# Editing a minibinder against a twin-arginine translocation pathway signal protein

The target is a twin-arginine translocation pathway signal protein from Myxococcota, possibly just one domain of it.

Target sequence: MGGFGGSPSTGGAGGGGDPFATCHQRGPTEGCYITEDNILGPYYKPGAPFDGNIADDLPGDLMLIQGVVYGCDCETPLAGAIVDVWQADSEGAYDNAGFTLRGKIETDENGRYSFVTIKPGWYLNGATYRPAHIHYKVSHADGLALTTQLYFEGDPYIDGDPYVKESLIIPLANGNVGRQAGLVGTFDIVLG

Starting minibinder: GKEELIERKEEVLVSLQALQEDQEFFESQVPLYYQVFQTDDPEELEELAEQFFDALEEFEASR

Folding the sequences together gives this model.
């Protein structure tokens, strides 16, 4: 739903067995589209561990994010894609020295990924706060890659932020995160 | 041109990212990075980049 705009195109499929023979455009457009990019920012660190639970025992609102990574045909789930995420803690601070709230998730045979985290806090960018966000760097062995950010409906700082794109905003619902109450969101990704 | 702007912005980003473990200096430069990223004016970009590299040179001389 966030950034994934409609039914996969059956008319855009090309040469038979190649999921990348006919690519959709980067969004937002009508129908399905390649997920919009967003700035990398200054806080990215390579080398995060593979870890589907980056919340640990940190303070904050527990959150489960899940989704499917698709190829640019918007139909073919990509197994073995690497979803590399990083975010601020609940106070808006990043761990620059280590890998707290940083992790990699590899998609399964159905292109699925998920991770448990905490809702990131706000931090200042000049005179205004950035809305809560999670950075994404997504790659696949065939050379497709995306750098983007995920945002959440209802954040008071969305309207004032120069980086937010509407297609990157998802709803959060109350739900279970393992055995605990928390927030659940879905963010499907189309690489192109 | 636009390619030169992209290359200059990347030069600042890469240099700043290499300094993450020098946390106090790194954080002091994050606001300047955002100004660098946002501008499309070559003269403004060069002024901001010079500010960053001057600060980095001074920091390097102090350690």
């Amino acid at each position: 739903m966030g950034g994934f705009g409609g039914s996969p195109s059956t008319g855009g499929a090309g040469g038979g067995g190649d999921p990348f023979a006919t690519c959709h455009q980067r969004g937002p457009t009508e129908g399905c589209y390649i997920t919009e990019d967003n700035i990398l920012g200054p806080y990215y660190k390579p080398g995060a561990p593979f870890d589907g639970n980056i919340a640990d025992d940190l303070p904050g609102d527990l959150m489960l994010i899940q989704g499917v990574v698709y190829g640019c045909d918007c139909e073919t789930p990509l197994a073995g894609a690497i979803v590399d995420v990083w975010q601020a803690d609940s106070e808006g601070a990043y761990d620059n020295a280590g890998f707290t709230l940083r992790g990699k998730i590899e998609t399964d045979e159905n292109g699925r990924y998920s991770f448990v985290t905490i809702k990131p806090g706000w931090y200042l960018n000049g005179a205004t706060y950035r809305p809560a966000h999670i950075h994404y760097k997504v790659s696949h062995a065939d050379g497709l890659a995306l750098t983007t950010q995920l945002y959440f409906e209802g954040d008071p700082y969305i309207d004032g932020d120069p980086y937010v794109k509407e297609s990157l905003i998802i709803p959060l619902a109350n739900g279970n995160v393992g055995r605990q109450a928390g927030l659940v969101g879905t963010f499907d990704i189309v690489l192109g | 041109g636009k390619e030169e702007l992209i290359e200059r912005k990347e030069e600042v980003l890469v240099s700043l990212q290499a300094l993450q473990e020098d946390q106090e200096f790194f954080e002091s430069q994050v606001p300047l990075y955002y100004q660098v990223f946002q501008t499309d004016d070559p003269e403004e970009l060069e002024e901001l980049a010079e500010q960053f590299f001057d600060a980095l040179e001074e920091f390097e001389a102090s350690r």

Every structure and binding change here is a computer model's prediction, not a measurement.

## Round 1: p.Val30Leu and p.Gln38Tyr

Q: The binder's Val30 rests against target Pro42 and Tyr43, while its Gln38 touches and hydrogen-bonds to target Tyr163. What happens when both grow?

A: The calculation disfavors the pair and cannot place the binder reliably. Crowding is possible, but neither edit is tested separately.

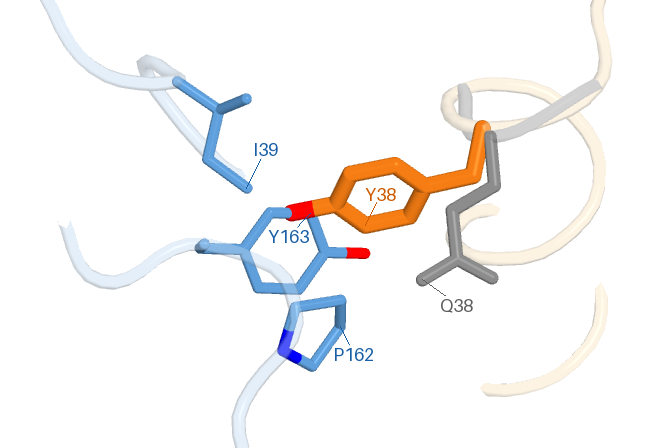
Binder p.Gln38Tyr is overlaid on the earlier pose near target Ile39, Pro162 and Tyr163, with the old side chain gray, the new one orange and target residues blue. Only one of the repeated predictions is pictured each time, with dashes for its possible hydrogen bonds; only those that persist from model to model count as bonds in the text.

## Round 2: p.Gln17Lys and p.Gln23Arg

Q: Binder Gln17 grazes target Leu40, Gly41, Pro42 and Tyr44, and binder Gln23 leans on target Asn96. How do two positive charges fare?

A: By the model, this variant is less likely to bind. Its position is uncertain, so no contacts explain why.

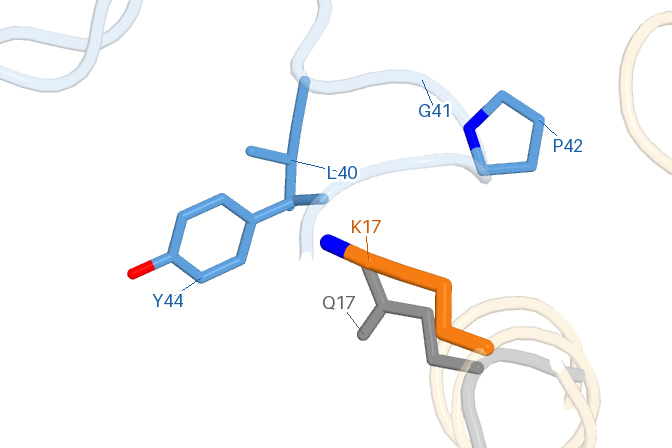
Binder p.Gln17Lys is overlaid on the earlier pose near target Leu40, Gly41, Pro42 and Tyr44.

## Round 3: p.Tyr34Met

Q: On the binder's second helix, Tyr34 contacts target Ile39, Pro42, Asn125 and Tyr163. What does swapping its ring for a flexible chain do?

A: Predicted binding is about the same, and the edit is not kept. Met34 retains only Tyr163, while binder Gln20 gains a hydrogen bond to the target's Pro42 backbone. The ring appears dispensable.

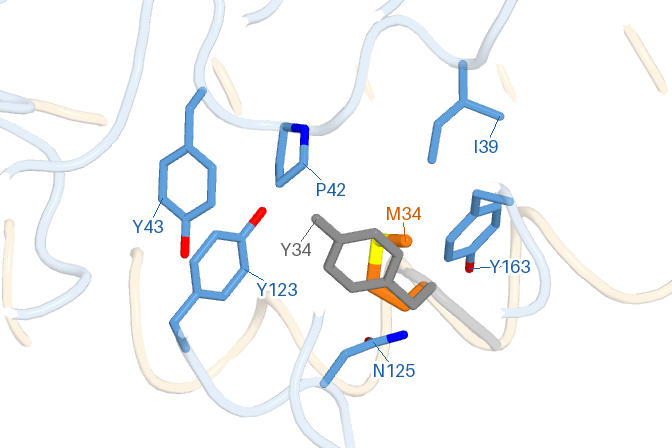
Binder p.Tyr34Met is shown with target Ile39, Pro42, Tyr43, Tyr123, Asn125 and Tyr163.

## Round 4: p.Leu13Tyr, p.Phe26Trp and p.Val30Ile

Q: Binder Leu13 skims target Leu40, Gly41 and Pro42. Binder Phe26 and Val30 cover target Pro42 and Tyr43, with Phe26 also reaching Asn96. What if all three get bulkier?

A: The trio is disfavored by the calculation, with no dependable placement. Together they may overfill the space around Pro42.

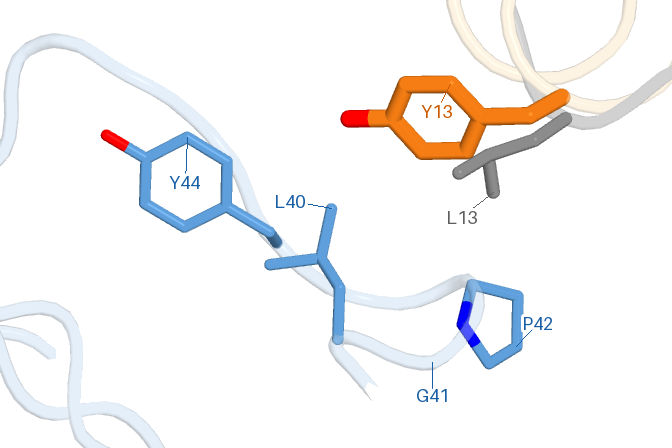
Binder p.Leu13Tyr is overlaid on the earlier pose near target Leu40, Gly41, Pro42 and Tyr44.

## Round 5: p.Gln20Ser and p.Glu21Leu

Q: In the binder's loop, Gln20 contacts target Tyr43, Lys45 and Asn96 and hydrogen-bonds to the Tyr44 backbone. Neighboring Glu21 brushes target Asn96 and Ala97. How do serine and leucine compare?

A: Binding becomes less likely by the model, and the pose is unclear. Serine may be too short to cover glutamine's patch, though Leu21 could also contribute.

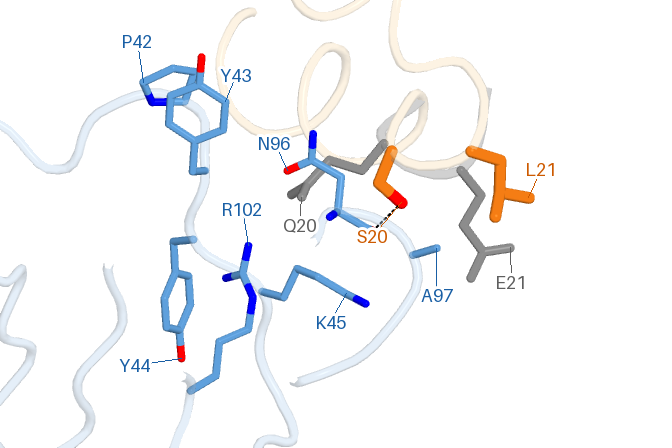
Binder p.Gln20Ser and p.Glu21Leu appear with target Pro42 through Lys45, Asn96, Ala97 and Arg102.

## Round 6: p.Gln38Met

Q: Binder Gln38 lies against target Tyr163 and hydrogen-bonds to it. What follows from making it nonpolar?

A: The calculation sees little difference, and the running best stays. The hydrogen bond may matter little, although this variant's placement is uncertain.

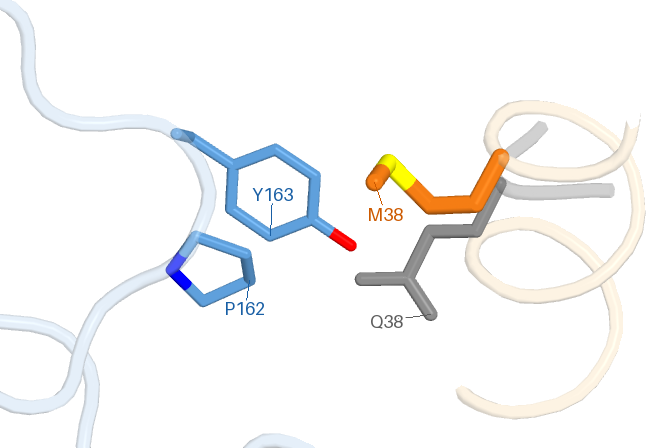
Binder p.Gln38Met is shown with target Pro162 and Tyr163.

## Round 7: p.Leu13Asn, p.Gln23Leu and p.Glu27His

Q: Binder Leu13 lightly touches target Leu40 through Pro42, Gln23 meets target Asn96, and Glu27 hydrogen-bonds to target Tyr43 and Asn96. What comes of reshuffling their polarity?

A: The model rates binding less likely and settles on no clear arrangement. Losing Glu27's carboxylate, a good hydrogen-bond acceptor, is one possible cause.

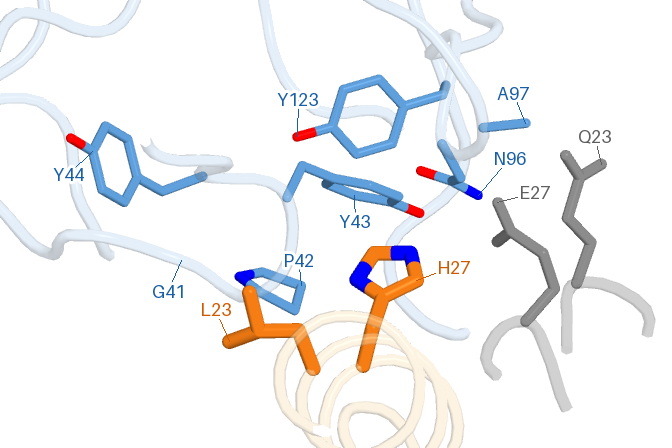
Binder p.Glu27His and p.Gln23Leu are overlaid on the earlier pose near target residues including Tyr43 and Asn96.

## Round 8: p.Glu27Val and p.Val30Phe

Q: Binder Glu27 hydrogen-bonds to target Tyr43 and Asn96, and binder Val30 sits against target Pro42 and Tyr43. How does a greasier surface do here?

A: It is disfavored by the calculation, without a trustworthy pose. Valine's side chain cannot hydrogen-bond, and phenylalanine may be too large; either could be responsible.

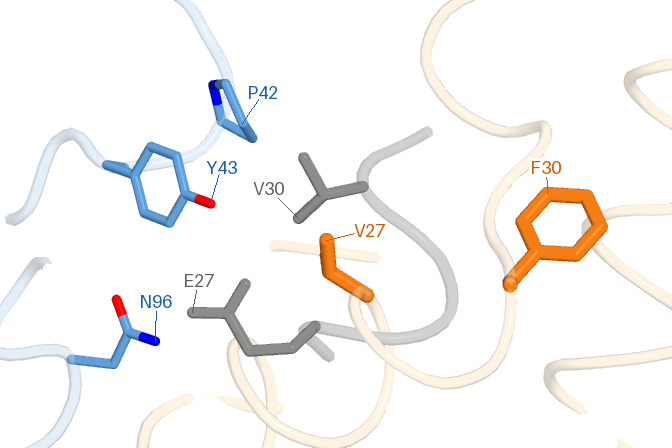
Binder p.Glu27Val and p.Val30Phe are overlaid on the earlier pose near target Pro42, Tyr43 and Asn96.

## Round 9: p.Leu16Met, p.Glu21Pro and p.Glu27Ala

Q: Binder Leu16 grazes target Pro42, Glu21 brushes target Asn96 and Ala97, and Glu27 bonds to target Tyr43 and Asn96. What do methionine, proline and alanine bring?

A: This combination is less likely to bind, by the model, and its contacts are unresolved. Alanine lacks Glu27's bonding group, and proline may reshape the binder's loop.

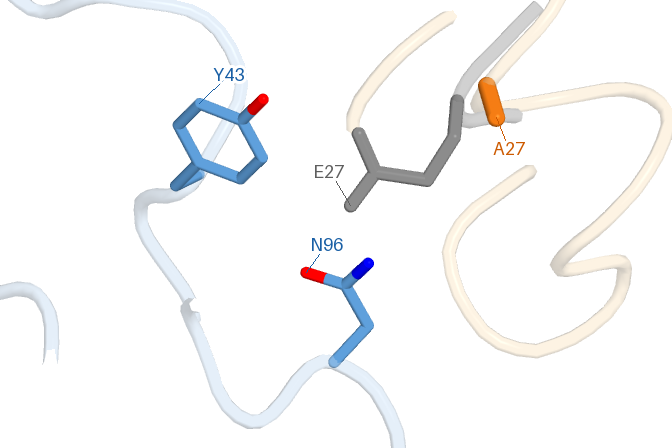
Binder p.Glu27Ala is shown with target Tyr43 and Asn96.

## Round 10: p.Tyr34Asp

Q: Binder Tyr34 touches target Ile39, Pro42, Asn125 and Tyr163. How does a short acid compare?

A: The calculation disfavors it and offers no firm placement. Since methionine is tolerated, this largely nonpolar patch probably prefers a longer, uncharged partner.

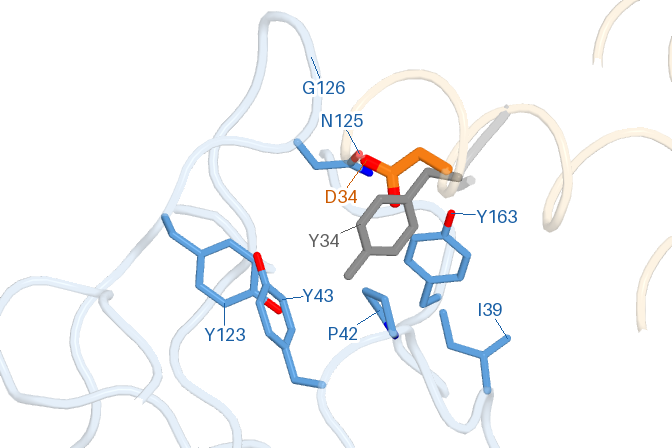
Binder p.Tyr34Asp is overlaid on the earlier pose near target residues including Ile39, Pro42, Asn125 and Tyr163.

## Round 11: p.Leu13Pro and p.Gln23His

Q: Leu13, in the binder's first helix, skims target Leu40 through Pro42, and binder Gln23 contacts target Asn96. What do proline and histidine change?

A: Modelled binding is less likely, and the pose is in doubt. Proline often disrupts helices, though its effect is not isolated here.

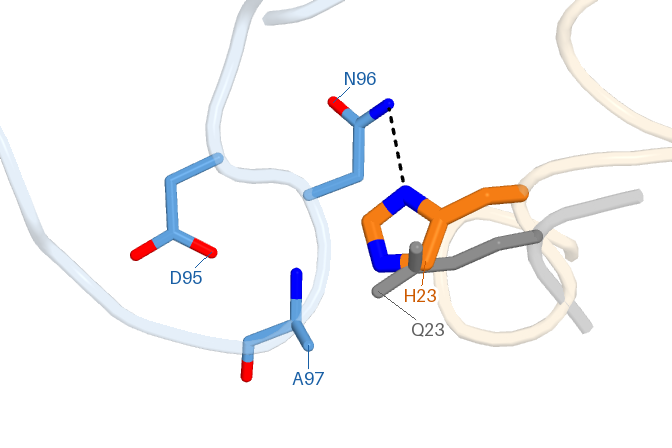
Binder p.Gln23His is shown with target Asp95, Asn96 and Ala97.

## Round 12: p.Tyr34Leu and p.Phe37Tyr

Q: Binder Tyr34 and Phe37 share target Ile39 and Tyr163, with Tyr34 also touching Pro42 and Asn125. What if one shrinks and the other gains a hydroxyl?

A: The pair is disfavored by the calculation. With no reliable structure, the cause remains open.

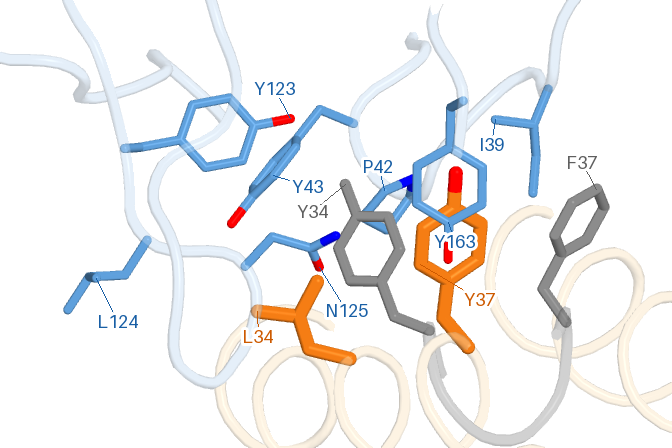
Binder p.Tyr34Leu and p.Phe37Tyr appear with target residues including Ile39, Pro42, Asn125 and Tyr163.

## Round 13: p.Gln20Met

Q: Binder Gln20 touches target Tyr43, Lys45 and Asn96 and hydrogen-bonds to the Tyr44 backbone. How does a nonpolar chain of similar length fare?

A: The model finds it more likely to bind, making it the running best. Met20 loses the hydrogen bond but keeps the other three partners, and binder Leu13 settles against target Pro42. Methionine plausibly suits Tyr43's ring and the hydrocarbon stem of Lys45.

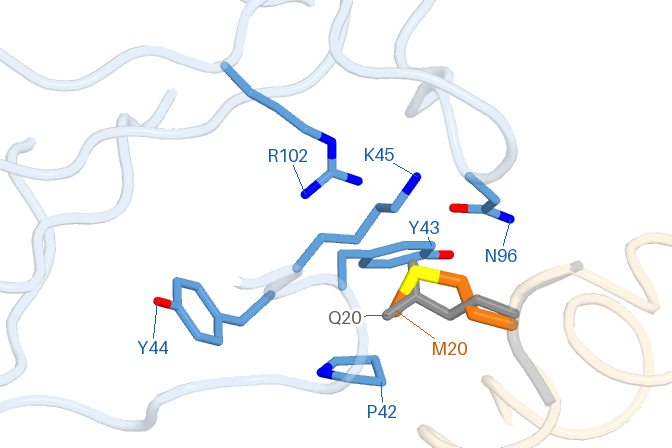
Binder p.Gln20Met is shown with target Pro42 through Lys45, Asn96 and Arg102.

## Round 14: p.Tyr34Met, p.Phe37Glu and p.Gln38Met

Q: In the running best, binder Tyr34 touches target Pro42, Asn125 and Tyr163 and hydrogen-bonds to Tyr123. Binder Phe37 meets target Ile39 and Tyr163, and binder Gln38 touches and bonds to Tyr163. What about two methionines and an acid?

A: The calculation strongly favors this set, and all three carry forward. Met34 contacts Ile39 and Tyr163, and Met38 rests on Tyr163. Glu37 lies along target Ile39 and Leu40, hydrogen-bonding to the backbone of Leu40 and Gly41. Elsewhere, binder Gln17 gains bonds to the target backbone at Pro42 and Tyr44, and Met20's backbone bonds to target Asn96.

A carboxylate suits exposed backbone NH groups, and each methionine alone changes little in the starting design. That suggests a role for Glu37, but it is never tested alone and the edits may cooperate.

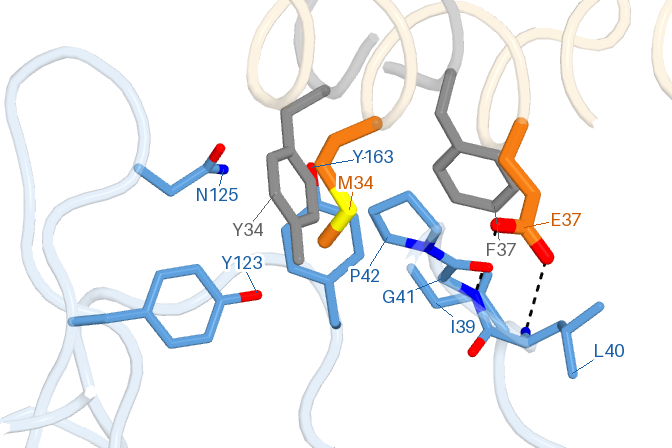
Binder p.Tyr34Met and p.Phe37Glu appear with target Ile39 through Pro42, Tyr123, Asn125 and Tyr163.

## Round 15: p.Leu19His and p.Gln23Tyr

Q: Binder Leu19 has no lasting target contact, and binder Gln23 now only brushes target Asn96. What do two rings do here?

A: Binding is more likely by the model, so both join the running best. His19 still has no consistent target partner, and Tyr23 only grazes target Asn96 and Ala97. These contacts do not explain the gain.

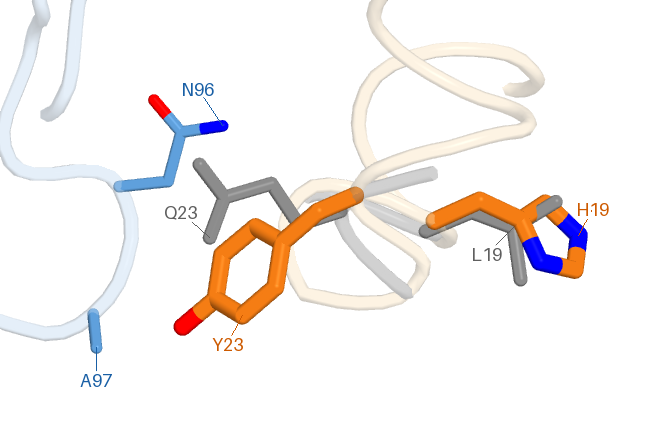
Binder p.Gln23Tyr and p.Leu19His appear with target Asn96 and Ala97.

## Round 16: p.Leu13Ala, p.Tyr33Asn and p.Glu37Asp

Q: Binder Leu13 and Tyr33 contact target Pro42, with Tyr33 also covering Gly41. Binder Glu37 touches target Ile39 and Leu40 and bonds to the Leu40 and Gly41 backbone. What if all three shrink?

A: The calculation heavily disfavors this, leaving no credible pose, and the edits are dropped. Pro42 may lose its cover, and aspartate may fall short of the backbone.

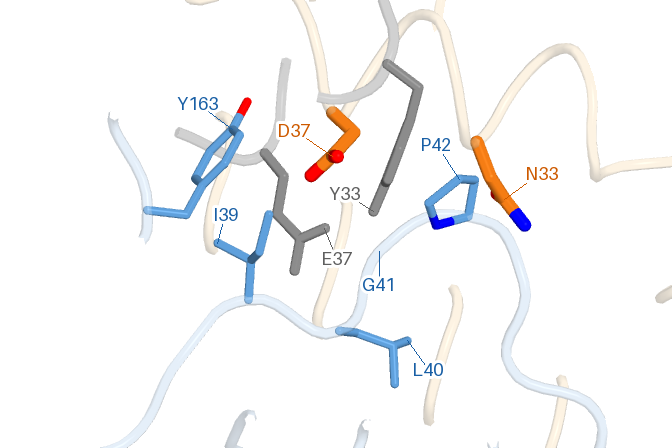
Binder p.Glu37Asp and p.Tyr33Asn appear with target Ile39 through Pro42 and Tyr163.

## The final design

The overall best comes from round 15 and carries p.Leu19His, p.Gln20Met, p.Gln23Tyr, p.Tyr34Met, p.Phe37Glu and p.Gln38Met. By the model, it is far more likely to bind than the start, with a confidently predicted interface.

Final sequence: GKEELIERKEEVLVSLQAHMEDYEFFESQVPLYMQVEMTDDPEELEELAEQFFDALEEFEASR

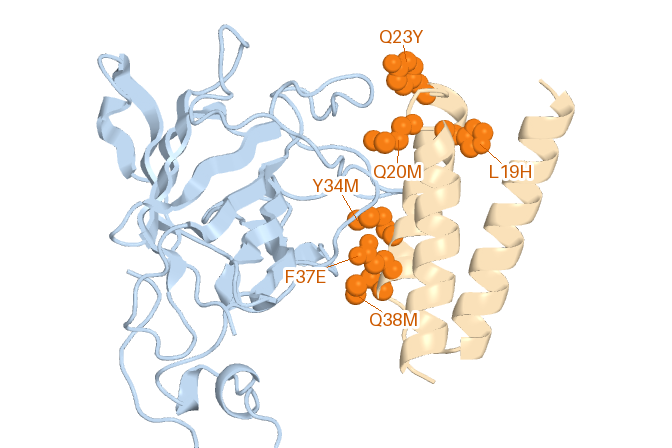
The final complex shows the target in pale blue, the binder in pale orange and side chains that differ from the start as orange spheres.

## What this target wants

The predictions favor a binder that cradles the target's loop from Ile39 to Lys45. Binder Leu13, Phe26, Val30 and Tyr33 surround target Pro42 with nonpolar and aromatic surface. Long, flexible, nonpolar methionines fit at binder position 20, against target Tyr43, Lys45 and Asn96, and at 34 and 38, against target Tyr163.

The favored polar groups have specific partners: binder Glu37 and Gln17 bond to the target loop's backbone, and binder Glu27 to target Tyr43. At the edges, binder Glu21 meets target Ala97, and binder Pro31 meets target Asn125 and Gly126.

The clearest thing to avoid is aspartate at binder position 34. The predictions also lean against enlarging Val30, replacing Leu13 or Glu27, and shortening positions 20, 33 or 37, though those edits only appear in combinations.